How does a small helical protein grip a surface where greasy side chains and exposed backbone lie among charged residues? That is the problem posed by this site on a bacterial YbjN domain-containing protein, where any polar group stripped of water needs a new partner.

Target sequence: MKPLNSTEITKLLERFDDFKGSEVRSVEIISPKEIKITFALQDRARGYDWITLTLLFSDVLDAKLLESNKLGYVDMSDGVSILYENGLFHFALGSYKTDISIKDALLFIVSKNIKYSEGAF

Starting minibinder, 65 residues: ETPFEAMMRAAENSPGKKEAILEFFRRAIKKYAPEVSDEELEAMSETELANLFWRLFREAEEAAQ

This is the structural model for those sequences.
Amino acid sequence: MKPLNSTEITKLLERFDDFKGSEVRSVEIISPKEIKITFALQDRARGYDWITLTLLFSDVLDAKLLESNKLGYVDMSDGVSILYENGLFHFALGSYKTDISIKDALLFIVSKNIKYSEGAF
Amino acid sequence: ETPFEAMMRAAENSPGKKEAILEFFRRAIKKYAPEVSDEELEAMSETELANLFWRLFREAEEAAQ
Repeated sequence: MKPLNSTEITKLLERFDDFKGSEVRSVEIISPKEIKITFALQDRARGYDWITLTLLFSDVLDAKLLESNKLGYVDMSDGVSILYENGLFHFALGSYKTDISIKDALLFIVSKNIKYSEGAF
Repeated sequence: ETPFEAMMRAAENSPGKKEAILEFFRRAIKKYAPEVSDEELEAMSETELANLFWRLFREAEEAAQ
């Protein structure tokens, strides 16, 4: 898996169109402070081919997750938000502009690290 | 792959590892919020336990400042 540098957030989001229209395929708790989310989404760098993208959040400090049986009902038309503030990544489903507002999301994760990996659809 | 690596992979995928994570959340929640009963904790899903743990952990860190 590749580490996500804070300076690369914008480029990652542009490549995947802010994850708009994606499917949240799975949410897995790997350990008490380690969460893995897999998306099925279109890759602009590959002619909008469908791929899977896995995010691994580590050193999680706060989170609110959805039950797996609810993932199929998530409206992904607004994509995701990824912000970097005070040495922390703030991730949420939906469009949020501040680290405070992100905690209103149906799903959010605050972590020290994010890694990502591309896979087959 | 060494036999040790194979054993670690099997343990990571075992039902016992999942149960160990659940038990960690229950014990941690009880430490932060002793008023939550064992029956309540046993009835909670993994997602509910995890969400409660992270909220309590964050609150405890803020209170220590």

All structures and binding effects here are computed rather than measured, and may be mistaken. Each mutant is made from the best design so far, called the working design, and compared with it.

## Threonine 47

Binder T47, in helix 4, rests against target L65, L66 and E67 and hydrogen-bonds to E67. Is predicted binding worse or better with T47->H?

Result: Worse. Histidine bonds to the backbone of target V27 and L66 and touches V27 and I29, but gives up the E67 bond. The ring probably cannot fit where the compact threonine sits.

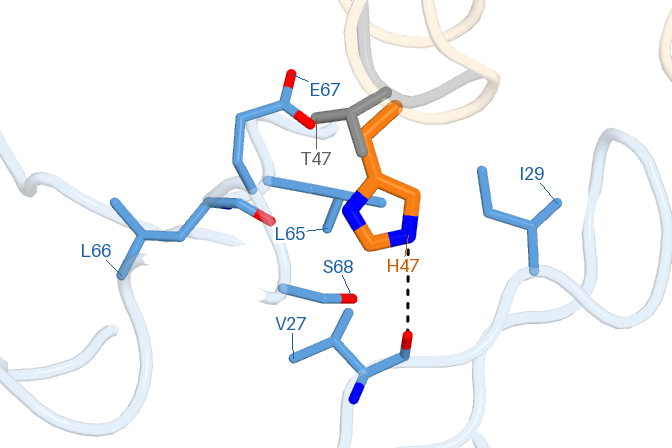
T47->H, with the old side chain gray, the new one orange, and target residues including V27, I29, L66 and E67 blue. These views use one predicted model apiece and draw its polar contacts as dashes; the text goes by what most predictions agree on, which may be fewer bonds.

## Glutamate 46

Binder E46, in helix 4, leans on target I29. Rank E46->D against the working design: which should bind more strongly?

Result: The working design is predicted to. Aspartate keeps the charge but hardly reaches I29, suggesting that glutamate's extra carbon supplies useful packing. A new contact between binder I21 and target P32 does not compensate.

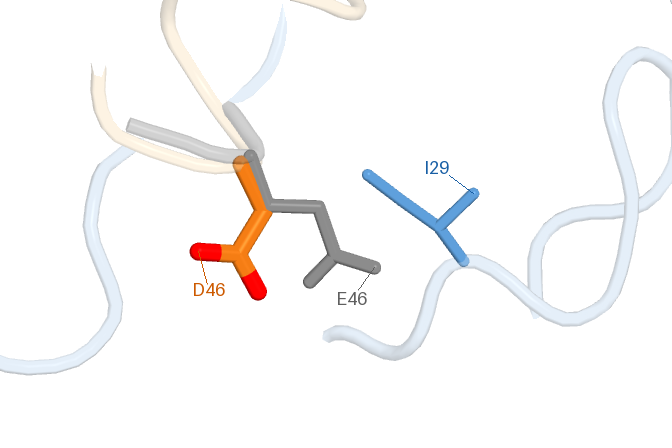
E46->D beside target I29.

## Positions 21, 24, 46 and 51

In helix 2, binder I21 grazes target I29 to S31, and F24 meets target P32. Binder E46 touches target I29, while N51 touches target K64 and bonds to the L65 backbone. True or false: I21->T, F24->E, E46->H and N51->M together would boost affinity.

Result: False; predicted affinity falls sharply, and no reliable bound arrangement emerges. Losing an aromatic ring and a hydrogen-bonding amide could both hurt, but their effects cannot be separated.

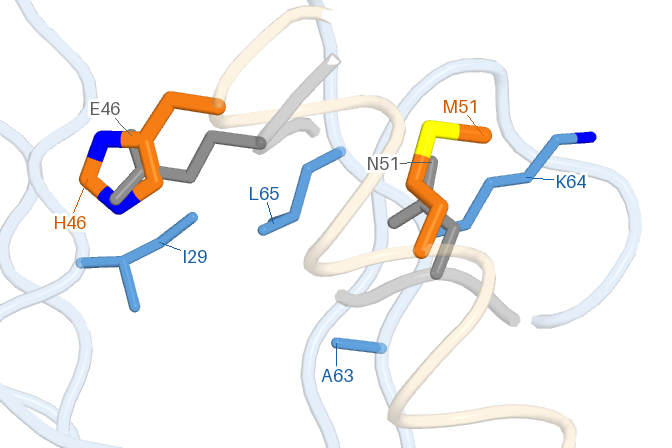
N51->M and E46->H with target I29, A63, K64 and L65.

## Serine 45

Binder S45, in the loop before helix 4, hydrogen-bonds to target E67. Weaker or stronger: the binder with S45->F?

Result: Much weaker, as modelled. Phenylalanine lies against E67 without bonding to it, and binder T47 loses touch with target L65. A carboxylate presumably prefers a hydroxyl to a greasy ring.

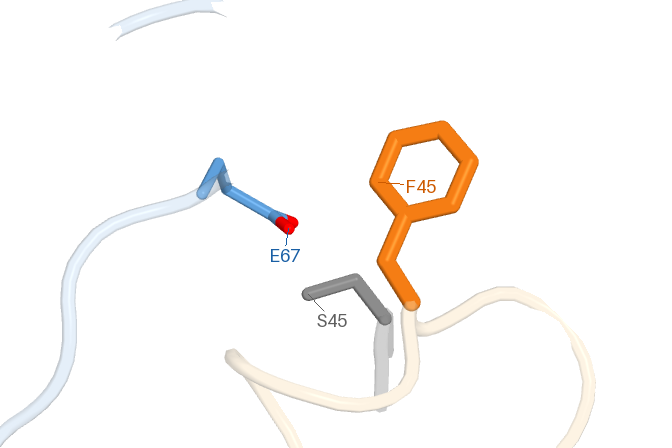
S45->F beside target E67.

## Positions 17, 18, 50 and 53

Binder K17 only brushes target I30, as K18 and A50 do target I29 and F53 does target P32. If K17->R, K18->G, A50->G and F53->P were made, would binding suffer?

Result: Yes, predicted binding suffers badly, and the binder cannot be placed with confidence. Glycine loosens helices and proline breaks them, so damage to helices 2 and 4 is a likely cause.

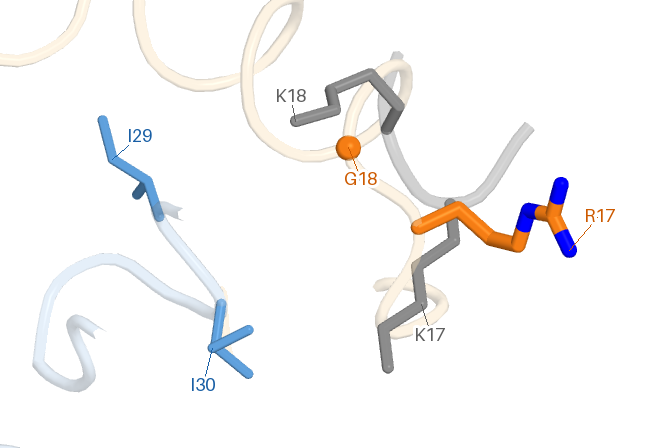
K17->R and K18->G near target I29 and I30.

## Phenylalanine 24

Binder F24 presses its ring against target P32. Is predicted binding worse or better with F24->W?

Result: Neither; it is about unchanged, and F24 stays. Tryptophan meets the same proline and finds no new partner, so one aromatic ring seems sufficient.

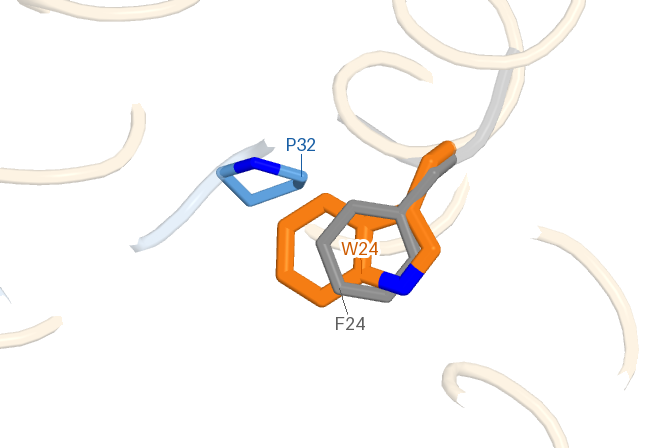
F24->W beside target P32.

## Tryptophan 54

Binder W54, in helix 4, contacts target I35, V60, D62, A63 and L65 and bonds to the P32 backbone. Rank W54->Y against the working design: which binds more strongly?

Result: The mutant is predicted to be stronger and becomes the working design. Tyrosine keeps the backbone bond and the contacts with I35, V60 and A63. A smaller ring may settle more comfortably, though the contacts alone do not explain the gain.

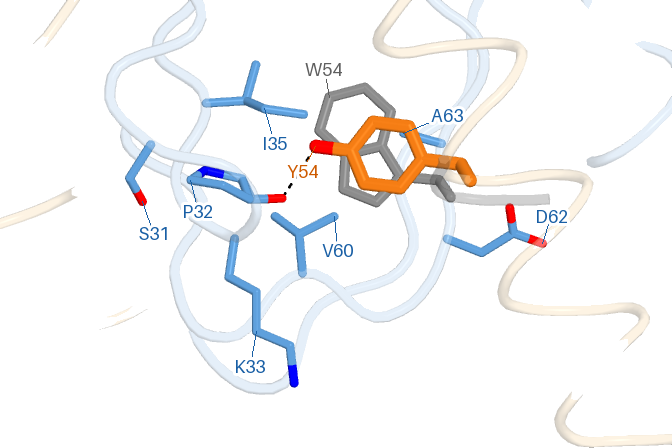
W54->Y among target P32, I35, V60, D62 and A63.

## Positions 21, 45, 47 and 54

Binder I21 now touches target S31 and P32, S45 and T47 bond to target E67, and Y54 bonds to the target backbone. True or false: I21->Y, S45->K, T47->K and Y54->H would boost affinity.

Result: False; computed affinity drops steeply. Binder Y21 and K47 find new backbone bonds, but K45 makes no hydrogen bond to target E67, and H54 loses target P32, I35 and V60. Those losses probably outweigh any attraction between the lysines and E67.

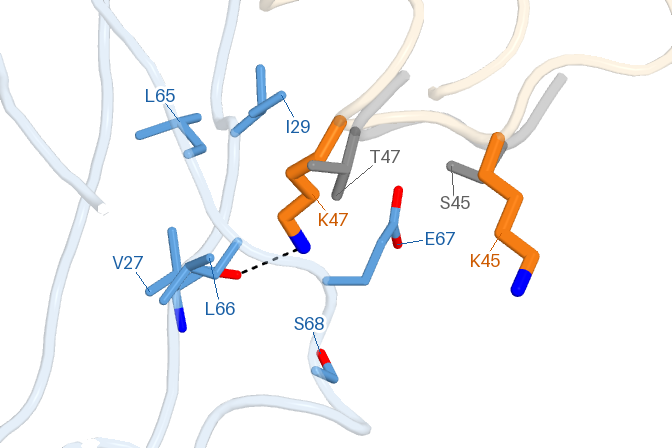
T47->K and S45->K with target V27, I29 and L65 to S68.

## Position 24 again

Binder F24 still sits against target P32. Weaker or stronger: the binder with F24->M?

Result: Weaker, by prediction. Methionine reaches P32, but binder I21 slips off target S31. Since tryptophan is tolerated here, the proline appears to favor a flat aromatic face over a flexible chain.

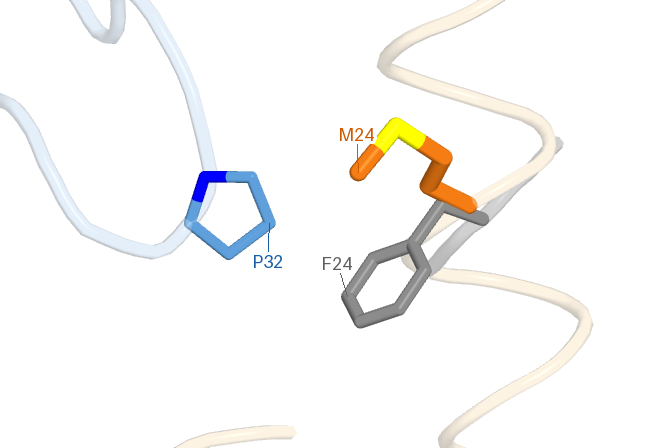
F24->M beside target P32.

## Serine 14

Binder S14 lies in a loop and has no lasting contact with the target. If S14->V were made, would binding suffer?

Result: No, predicted binding improves, and V14 is carried forward. Valine nestles against target P32, plausibly burying more of its nonpolar ring. Helix 1 also changes partners: binder M8 leaves P32, A11 meets target K33, and E12 trades target S31 for a salt bridge with K33.

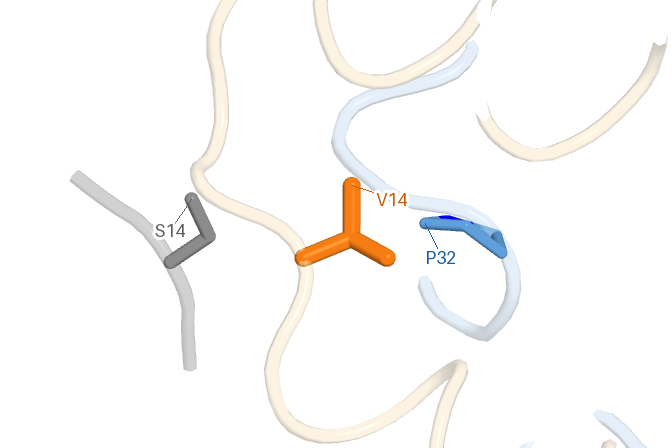
S14->V near target P32, with the old binder laid onto the new pose.

## Valine 14

Binder V14 now covers part of target P32. Is predicted binding worse or better with V14->G?

Result: Worse. Glycine loses that contact, and binder M8, A11 and E12 all let go of target K33. Valine may therefore help to position helix 1 as well.

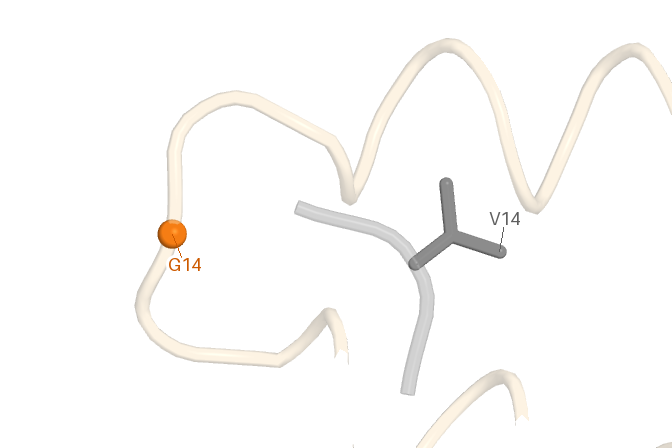
V14->G, with the old binder laid onto the new pose.

## Positions 4, 12, 54 and 55

Binder E12 pairs with target K33, while Y54 bonds to the target P32 backbone and now touches V60, D62 and A63. Binder F4 and R55 have no regular target partner. Which binds more strongly, the working design or the mutant with F4->L, E12->Q, Y54->F and R55->K?

Result: The mutant is computed to be stronger, and all four replacements are kept. Q12 lies along target K33 and hydrogen-bonds to D59, while F54 gives up the backbone bond and contacts target V60 through A63. Either could help, but no replacement is tested alone.

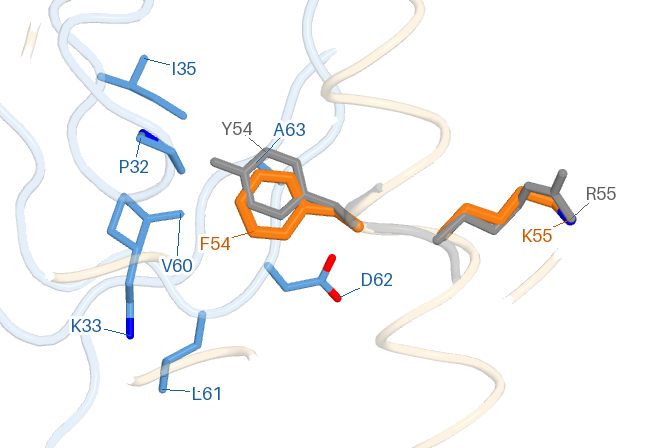
Y54->F and R55->K with target P32, I35 and V60 to A63.

## Alanine 11

Binder A11, in helix 1, tucks against target K33. True or false: A11->Y would boost affinity.

Result: False; expected affinity goes far down. Tyrosine finds no stable target contact, and binder Q12 loses K33 too. The space is probably too tight for a large ring.

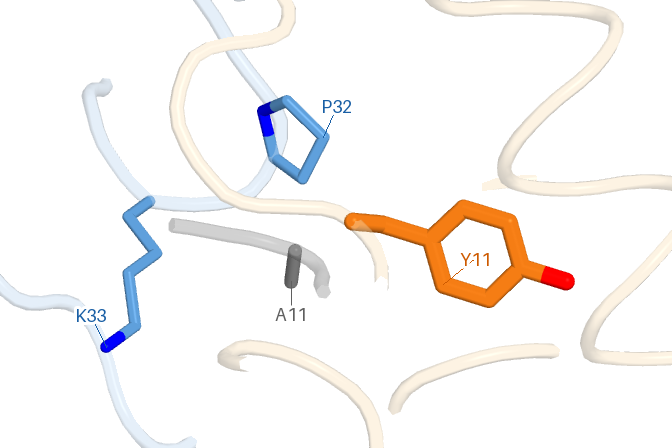
A11->Y near target P32 and K33.

## Glutamate 48

Binder E48, in helix 4, holds its negative charge close to that of target E67. Weaker or stronger: the binder with E48->R?

Result: Neither, as modelled, so E48 stays. Arginine removes the like-charge pairing but scarcely meets E67, and binder T47 loses its bond to that residue. The effects may cancel.

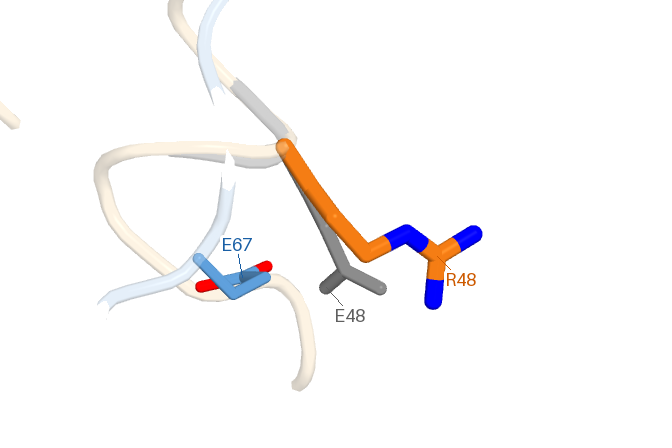
E48->R near target E67.

## Positions 11, 48, 51 and 54

Binder A11 touches target K33, E48 is near target E67, N51 holds target K64 and L65, and F54 covers target V60 through A63. Would binding suffer with A11->L, E48->W, N51->F and F54->L?

Result: Yes, the predicted loss is large, with no trustworthy pose. Crowding at position 11, loss of N51's bond to the target backbone and removal of the ring at 54 are all possible causes.

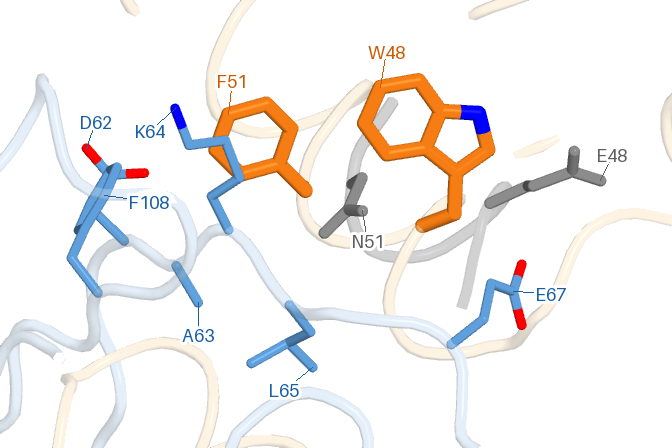
E48->W and N51->F laid onto the earlier design's pose, with target D62 to L65, E67 and F108.

## Positions 7, 12, 25 and 35

Binder Q12 touches target K33 and bonds to D59, and binder F25 rests on target P32. Binder M7 and E35 make no consistent target contact. Is predicted binding worse or better with M7->L, Q12->I, F25->L and E35->D?

Result: Far worse. I12 keeps target K33 but cannot bond to D59, and L25 falls away from target P32. Either loss, or both, could be responsible.

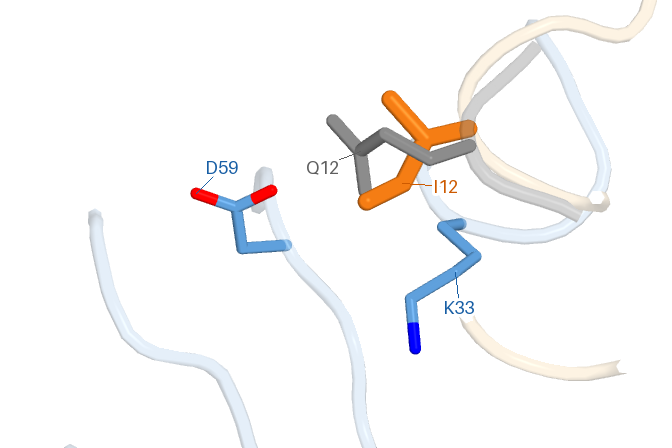
Q12->I with target K33 and D59.

## Position 48 again

Binder E48 remains near target E67. Rank E48->D against the working design: which binds more strongly?

Result: The working design, by prediction. Aspartate retains the like-charge pairing, and binder N51 loses its packing against target L65. Aspartate's poorer fit to helices may unsettle this stretch.

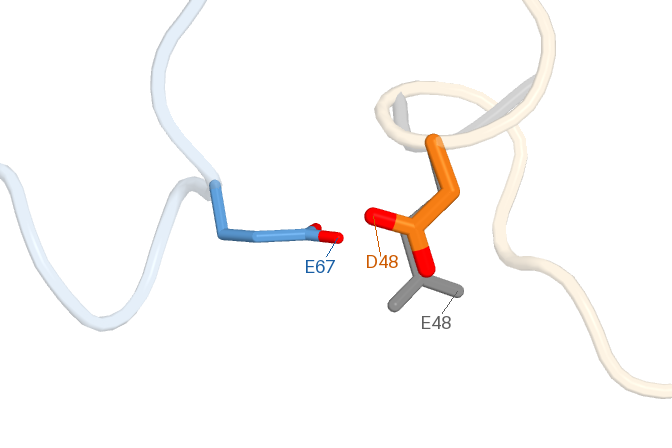
E48->D near target E67.

## What this target wants

The best design overall carries F4->L, E12->Q, S14->V, W54->F (by way of tyrosine) and R55->K. It is predicted to bind far better than the start, with a confidently modelled interface.

Final sequence: ETPLEAMMRAAQNVPGKKEAILEFFRRAIKKYAPEVSDEELEAMSETELANLFFKLFREAEEAAQ

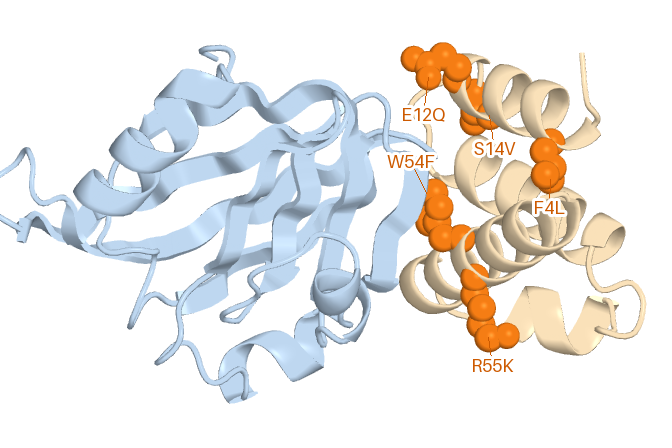
The final complex, with the target pale blue, the binder pale orange and side chains that differ from the start as orange spheres.

The predictions favor nonpolar cover around target P32, supplied by binder V14, I21, F24 and F25, with an aromatic ring at 24. They favor phenylalanine or tyrosine at binder 54, against target V60 and A63. Beside target K33, they prefer a small residue at binder 11, while binder Q12 offers a hydrogen bond to target D59.

Along target L65 to E67, the favored partners are compact and polar: binder S45 and T47 for the E67 bonds, and N51 for the L65 backbone. Glutamate fares better than aspartate at binder 46 and 48, and positive charge near target E67 brings no predicted gain. The predictions argue against bulky rings at binder 11, 45 and 47, against glycine at 14 and, less directly, against glycine or proline within the helices.